# A minibinder against the chaperone NapD

The target is the chaperone NapD from Caenispirillum salinarum.

Target sequence: MKDCVHISSAIIHAQPHTADAVCERITRTMPGVEIPVAEGGKLVATLETETEHAIVERLDAIALMDGVMSVSLIYHHFEPLDALERDVAGGTTEPEQQPSEGGTAP

Starting binder sequence: NPPPPPIDEDLFREFRELALIPLDRMRGRLEPLRRRVRRLFDEGFATGENRIMAEALRAFHIFVREIRRAQ

The two are predicted to dock like this:
Amino acid sequence: MKDCVHISSAIIHAQPHTADAVCERITRTMPGVEIPVAEGGKLVATLETETEHAIVERLDAIALMDGVMSVSLIYHHFEPLDALERDVAGGTTEPEQQPSEGGTAP
Amino acid sequence: NPPPPPIDEDLFREFRELALIPLDRMRGRLEPLRRRVRRLFDEGFATGENRIMAEALRAFHIFVREIRRAQ
Repeated sequence: MKDCVHISSAIIHAQPHTADAVCERITRTMPGVEIPVAEGGKLVATLETETEHAIVERLDAIALMDGVMSVSLIYHHFEPLDALERDVAGGTTEPEQQPSEGGTAP
Repeated sequence: NPPPPPIDEDLFREFRELALIPLDRMRGRLEPLRRRVRRLFDEGFATGENRIMAEALRAFHIFVREIRRAQ
């Protein structure tokens, strides 16, 4: 059975003195969230979750953390995990062999 | 096909500026993926086309996953 995944990206603005603590709390308490870079109170987050609901819950929780001034969702997509893993070696633009079902009556 | 939600161009610009840090660190490794991510970010920034911006963000997500796996 093929699993699908929600992927999303956000920018988090936090007070500079609090940014390290915010990053540490996110990383320790929120599975599927990565913070690949943090600069001067600006954090970039990538989120990989099983449901769309989990994205909302995580972003809402981050927005309520002490020192967080804003959380901005920039991008969200839902796709099979196999497709995400297949694109590692340089990306593929080839169409998936998912049929467009036209013309078949019940 | 419903269209994807619009990506804010100012947020995309800010995201790109931050994302270039790990991309530049990884020159010489993961090079096909790194170059694709970099090209998509630059093209998305230059054109403002939502499809290209979305593809850049997706490709960066894959890049982050691979950096994590290489640790």

All structures and binding effects are evaluated in silico, and none is measured.

## Helix 3 and the target's strands

Carrying L57V and R58M, the binder is predicted to be severely impaired in binding relative to the starting design, which remains the incumbent. Originally both residues rest on target Tyr75, and binder Arg58 forms salt bridges with target Glu79 and Asp87. Methionine cannot supply that charge, a plausible cost, but the mutant has no reliable pose to inspect.

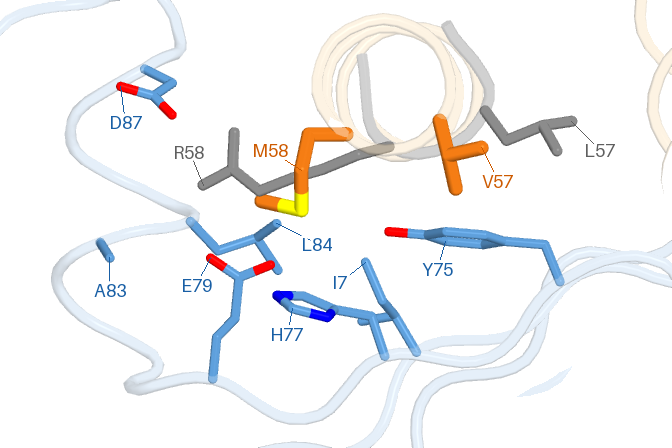
R58M and L57V overlaid on the earlier pose near target Tyr75, Glu79 and Asp87, with old side chains gray, new ones orange and target residues blue. In every panel, a dashed line is a polar contact in that particular model; the text follows the consensus of the predictions, so the two can differ.

In a word, the prediction for R27E with E49D is neutral, and the incumbent stays. Neither loop position holds a steady contact before or after. Binder Ile62 slips off target Asp87 at no apparent cost.

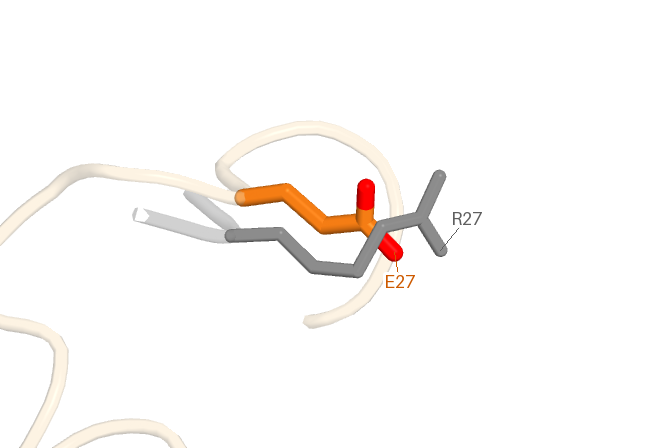
R27E, with no target residue close enough to draw.

Once I7V, E14I, L57R and V64A are introduced, the binder is expected to bind far more loosely. In the incumbent, binder Glu14 hydrogen-bonds to target His13 and pairs with target Lys42, and isoleucine can do neither. The mutant also alters the side chains that cover target Tyr75 and Pro36. Its placement is too uncertain to separate these effects.

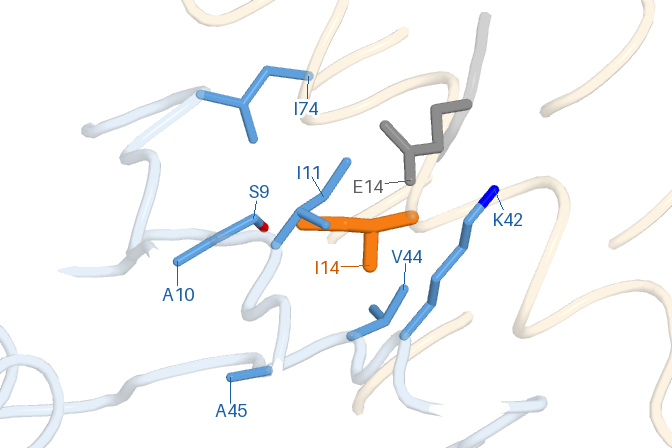
E14I overlaid on the earlier pose near target Ile11, Lys42 and Val44.

Following L11V, P32S, R58V and V64A, the binder is predicted to bind much less tightly. It docks differently: binder residue 11 leaves target Ser72 and Ile74 for Pro36, while binder Ala64 has no steady partner. Binder Val58 lies against target Ile7, Ser8, Ser9 and Tyr75, without the arginine's salt bridges. Together these losses may unseat the original pose.

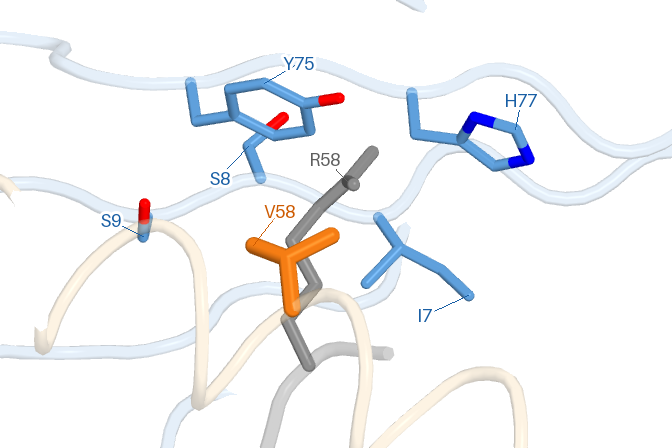
R58V near target Ile7, Ser8, Ser9 and Tyr75, with the old binder overlaid on the new pose.

## Helix 1, helix 3 and the surface from Pro36 to Tyr75

Carrying P22L and R27K, the binder is improved in predicted binding, and this mutant becomes the incumbent. Binder Pro22 had no steady contact, whereas leucine reaches target Pro36, and binder Phe60 gains target Val44. Residue 27 stays out of contact. The added nonpolar packing, or the removal of proline from a helix, could explain the gain, although neither edit is tested alone.

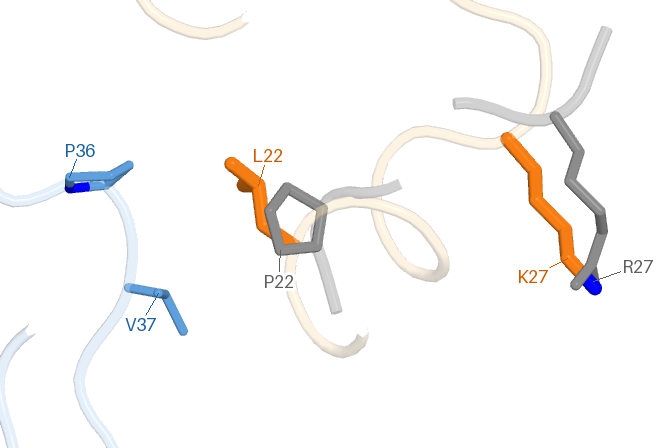
P22L and R27K, with target Pro36 and Val37.

The computed verdict on R51W with L57F is neutral, so neither is kept. Binder Phe57 extends the leucine's contact with target Tyr75 to Ser9 and Ile74, while residue 51 remains off the interface. The site evidently has room for a ring, but broader contact brings no clear gain here.

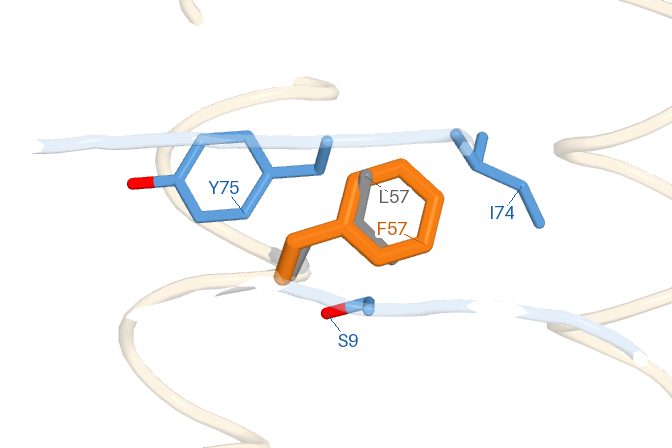
L57F beside target Ser9, Ile74 and Tyr75.

With F15L, L18F, A54F and L57R in place, the modelled binder holds the target far more loosely. Binder Leu15 keeps target Val44 and Ile74 but loses the ring's contacts with Ser9 and Ile11. Binder Phe18 adds target Val37 and Ala38, Phe54 trades target Tyr75 for His77, and Arg57 hydrogen-bonds to the Tyr75 backbone. Meanwhile binder Leu11 leaves target Ile74, and binder Glu14 loses its bond to target His13. The new contacts seem not to offset a poorer fit along helix 1.

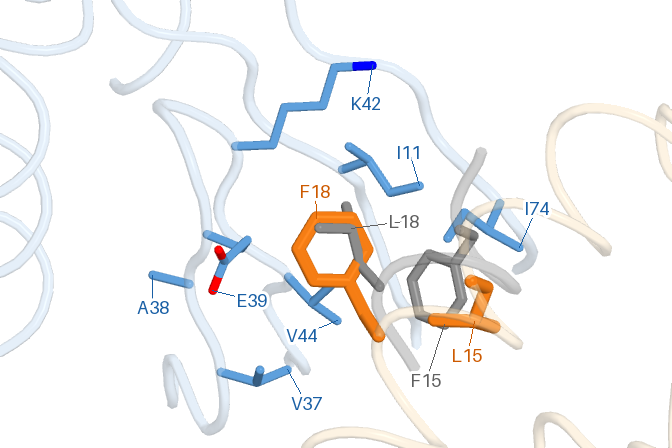
L18F and F15L among target Ile11, Val37, Glu39, Lys42, Val44 and Ile74.

Following I7V and L57V, the binder is expected to bind less tightly than the incumbent. Both valines touch target Ile74, and binder Val57 retains target Tyr75. However, binder Leu22 loses target Pro36, and binder Phe60 loses target Val44 and Thr46. A short, β-branched residue at 57, less suited to a helix, may change how helix 3 sits.

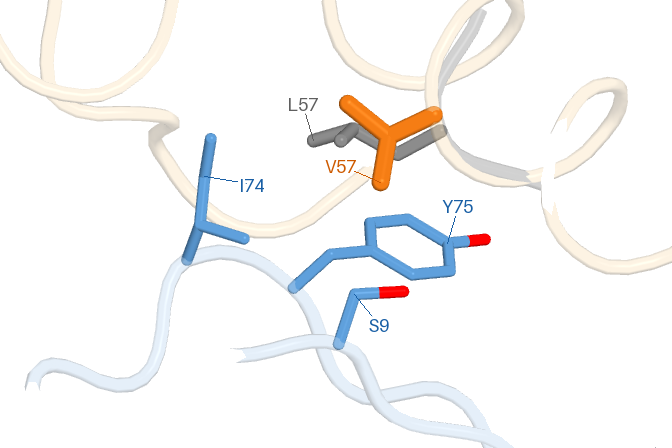
L57V beside target Ser9, Ile74 and Tyr75.

Carrying L22D, L57A, I62F and E66L, the binder is greatly impaired in predicted binding. The edits put a charge where the binder met target Pro36, trim the side chain over target Tyr75, and alter both residues facing target Val88. Any of these could matter, and no dependable pose emerges to distinguish them.

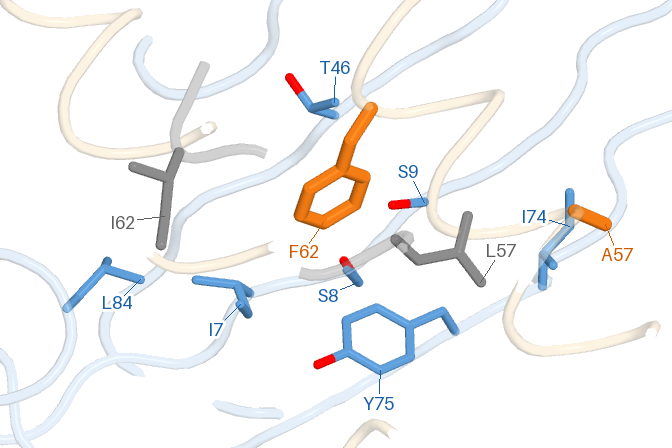
I62F and L57A overlaid on the earlier pose near target Ile74, Tyr75 and Leu84.

In short, the prediction for I21M with H61Q is worse. Binder Met21 keeps target Glu39 but loses Val37, and binder Leu22 leaves target Pro36. Binder Gln61 exchanges the histidine's hydrogen bond to target Glu48 for one to the backbone of target Leu47. Either the changed bond or the thinner packing may be responsible.

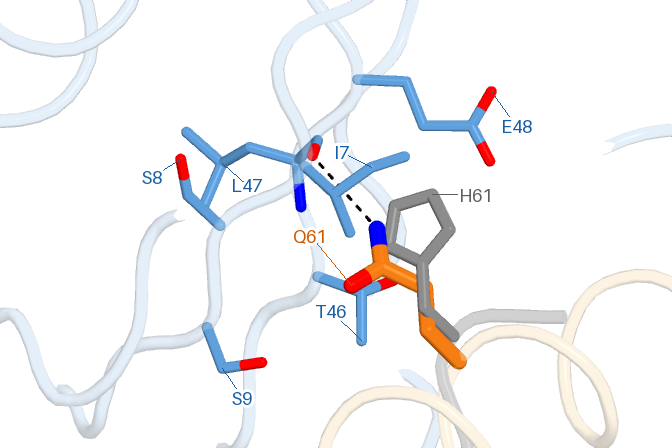
H61Q near target Ile7, Thr46, Leu47 and Glu48.

Once E9P, L22Y, A59T and A70L are made, the binder is predicted to bind about as before, and the incumbent stands. Only position 22 holds a steady contact, with tyrosine covering target Val37 as well as Pro36. Elsewhere, binder His61 gains target Leu47 and binder Phe60 loses target Val44. Extra bulk at 22 appears tolerated but unrewarded.

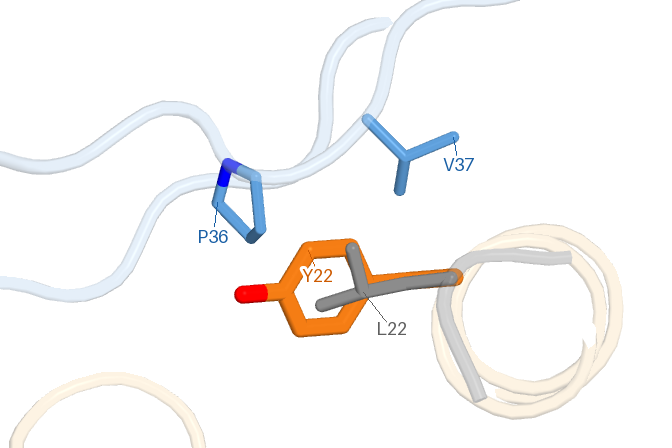
L22Y beside target Pro36 and Val37.

## Helix 3 and the target's helical and acidic surface

Following I62H and R65H, the binder is expected to bind less tightly. Binder His62 gives up the isoleucine's packing against target Leu84 and Val88. Binder His65 only grazes target Glu48, where arginine paired with both Glu48 and Glu85. Binder Arg58 also abandons its salt bridges, engaging target Tyr75 and His77 instead. Histidine is probably too polar for the first site, and too short and weakly charged for the second.

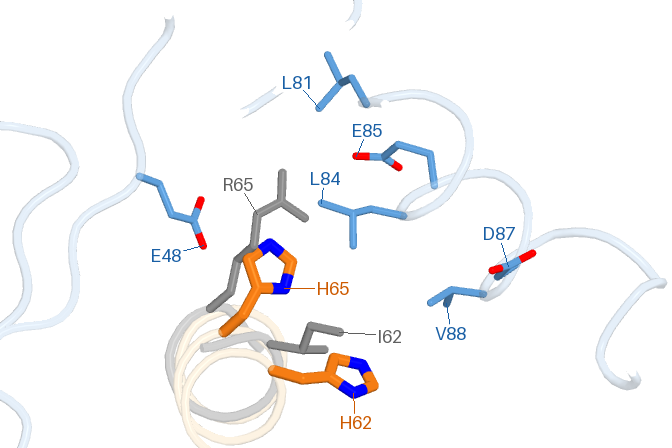
R65H and I62H near target Glu48, Leu84, Glu85 and Val88.

Carrying I21Q, R58A, E66Q and R68V, the binder is impaired in computed binding. Binder Ala58 still touches target Tyr75 and binder Val68 still touches target Glu34, but the salt bridges to Glu79, Asp87 and Glu34 are gone. Binder Gln21 loses target Val37, and although Gln66 stays on target Val88, binder Ile62 leaves it. Lost charge pairing is a likely contributor.

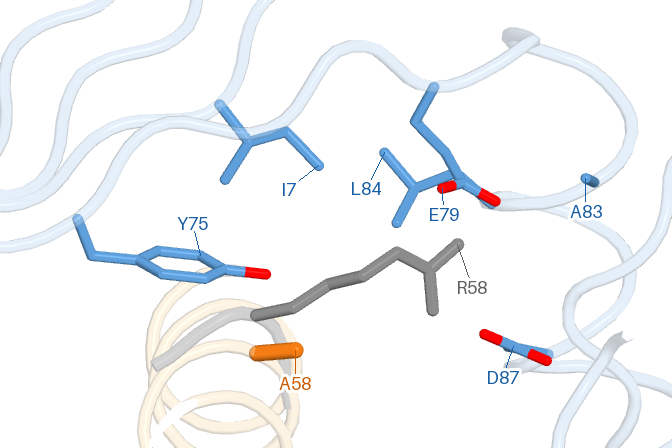
R58A near target Tyr75, Glu79 and Asp87.

Summed up, R16M, L30G, A59L and I62L are predicted to be worse. The first three positions have no steady contact, and binder Leu62 meets target Leu84 and Val88 as isoleucine did. Binder Glu66 loses target Val88, and binder Arg58 no longer packs against target Glu79. These modest changes do not clearly explain the result.

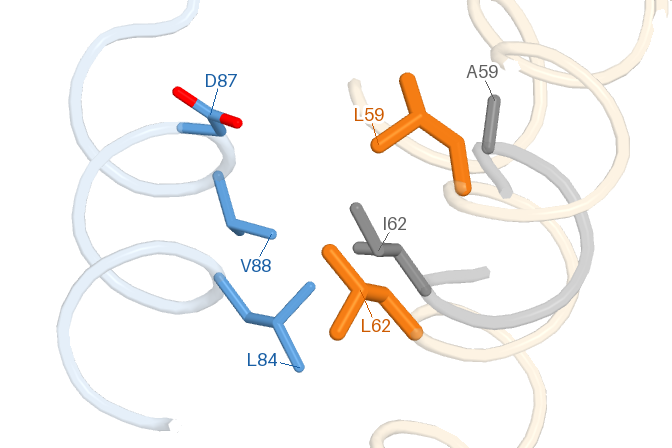
I62L and A59L, with target Leu84, Asp87 and Val88.

## The patches around target Pro36 and Tyr75

With I7L and L22A introduced, the binder is expected to bind much as before, leaving the incumbent in place. Binder Leu7 settles on target Tyr75, which isoleucine only brushed, and binder Ala22 touches target Pro36 and Val37. Since leucine, tyrosine and alanine all appear in comparable designs, side-chain size at 22 seems to matter little.

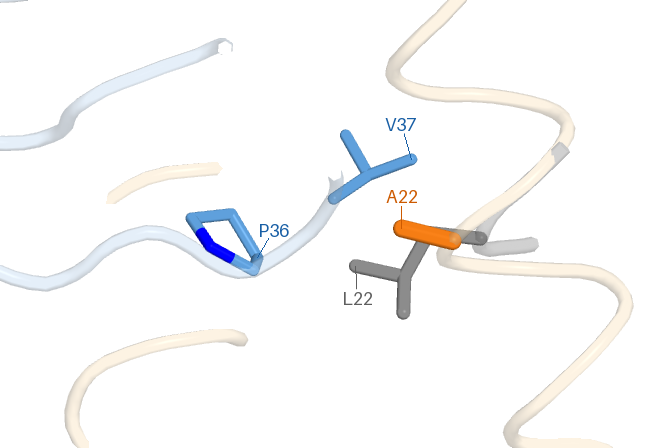
L22A beside target Pro36 and Val37.

Following L22K, L57I, R58V and R65P, the binder is predicted to bind far less tightly. The pose shifts, and binder Lys22 moves from target Pro36 to Val37. Binder Ile57 and Val58 still meet target Tyr75, but the salt bridges from 58 and 65 vanish, and binder Phe60 leaves target Val44 and Thr46. Proline may also distort helix 3.

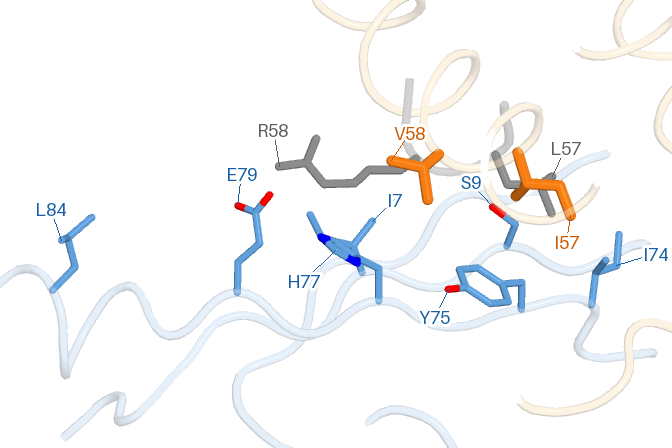
R58V and L57I near target Ile74, Tyr75 and Glu79.

Carrying P5A, E49D, R51W and L57F, the binder is improved in predicted binding and replaces the incumbent. Binder Phe57 again spans target Ser9, Ile74 and Tyr75, while the other edited positions make no steady contact. R51W with L57F was neutral earlier, so the ring alone cannot be credited, and the contacts do not explain what P5A and E49D add.

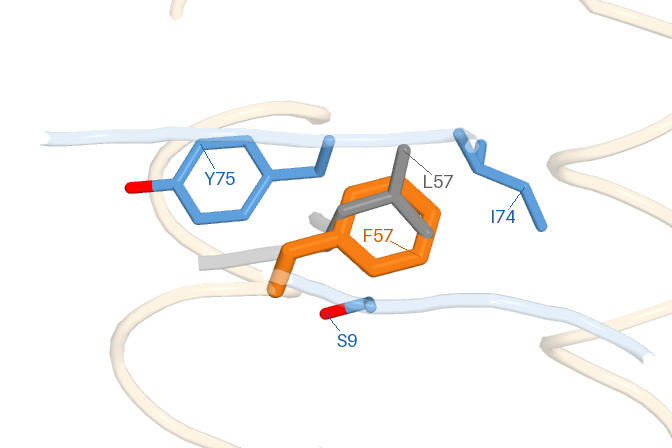
L57F against target Ser9, Ile74 and Tyr75.

## The complete interface

The best design overall carries P5A, P22L, R27K, E49D, R51W and L57F. It has a confidently modelled interface and is predicted to bind better than the starting design.

Final binder sequence: NPPPAPIDEDLFREFRELALILLDRMKGRLEPLRRRVRRLFDEGFATGDNWIMAEAFRAFHIFVREIRRAQ

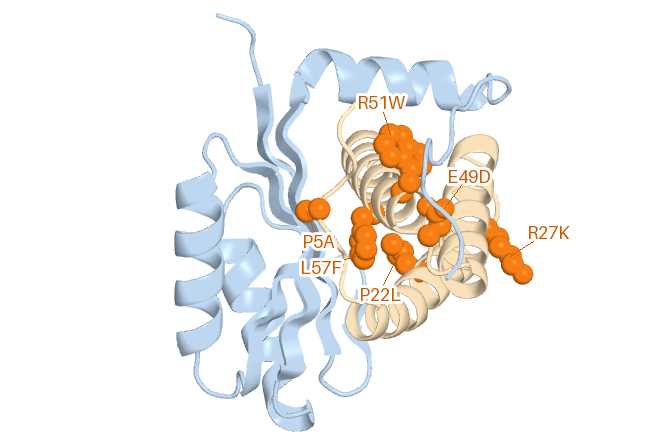
The whole final complex, with the target pale blue, the binder pale orange and side chains that differ from the start as orange spheres.

The predictions favor nonpolar coverage of the target's strands bordered by charge pairs, although the edits come in groups and individual roles are inferred. On helix 1, binder Leu11, Phe15, Leu18 and Ile21 cover target Ile74, Val44 and Val37. Binder Glu14 pairs with target Lys42 and His13, and binder Arg25 with target Glu39. Position 22, beside target Pro36, accepts uncharged residues of varied size.

On helix 3, the favored residues are phenylalanine or leucine at 57 over target Tyr75, Phe60 and Val64 around target Pro36, and Ile62 against target Leu84 and Val88. The target's acidic residues are best met by binder Arg58 (Glu79 and Asp87), His61 (Glu48), Arg65 (Glu48 and Glu85) and Arg68 (Glu34).

The predictions disfavor mutants that remove these arginines or Glu14, shrink Leu11, Phe15 or Val64, or put a charge at 22. They likewise argue against a small, β-branched or charged residue at 57, histidine at 62, and proline within the contacting stretch of helix 3.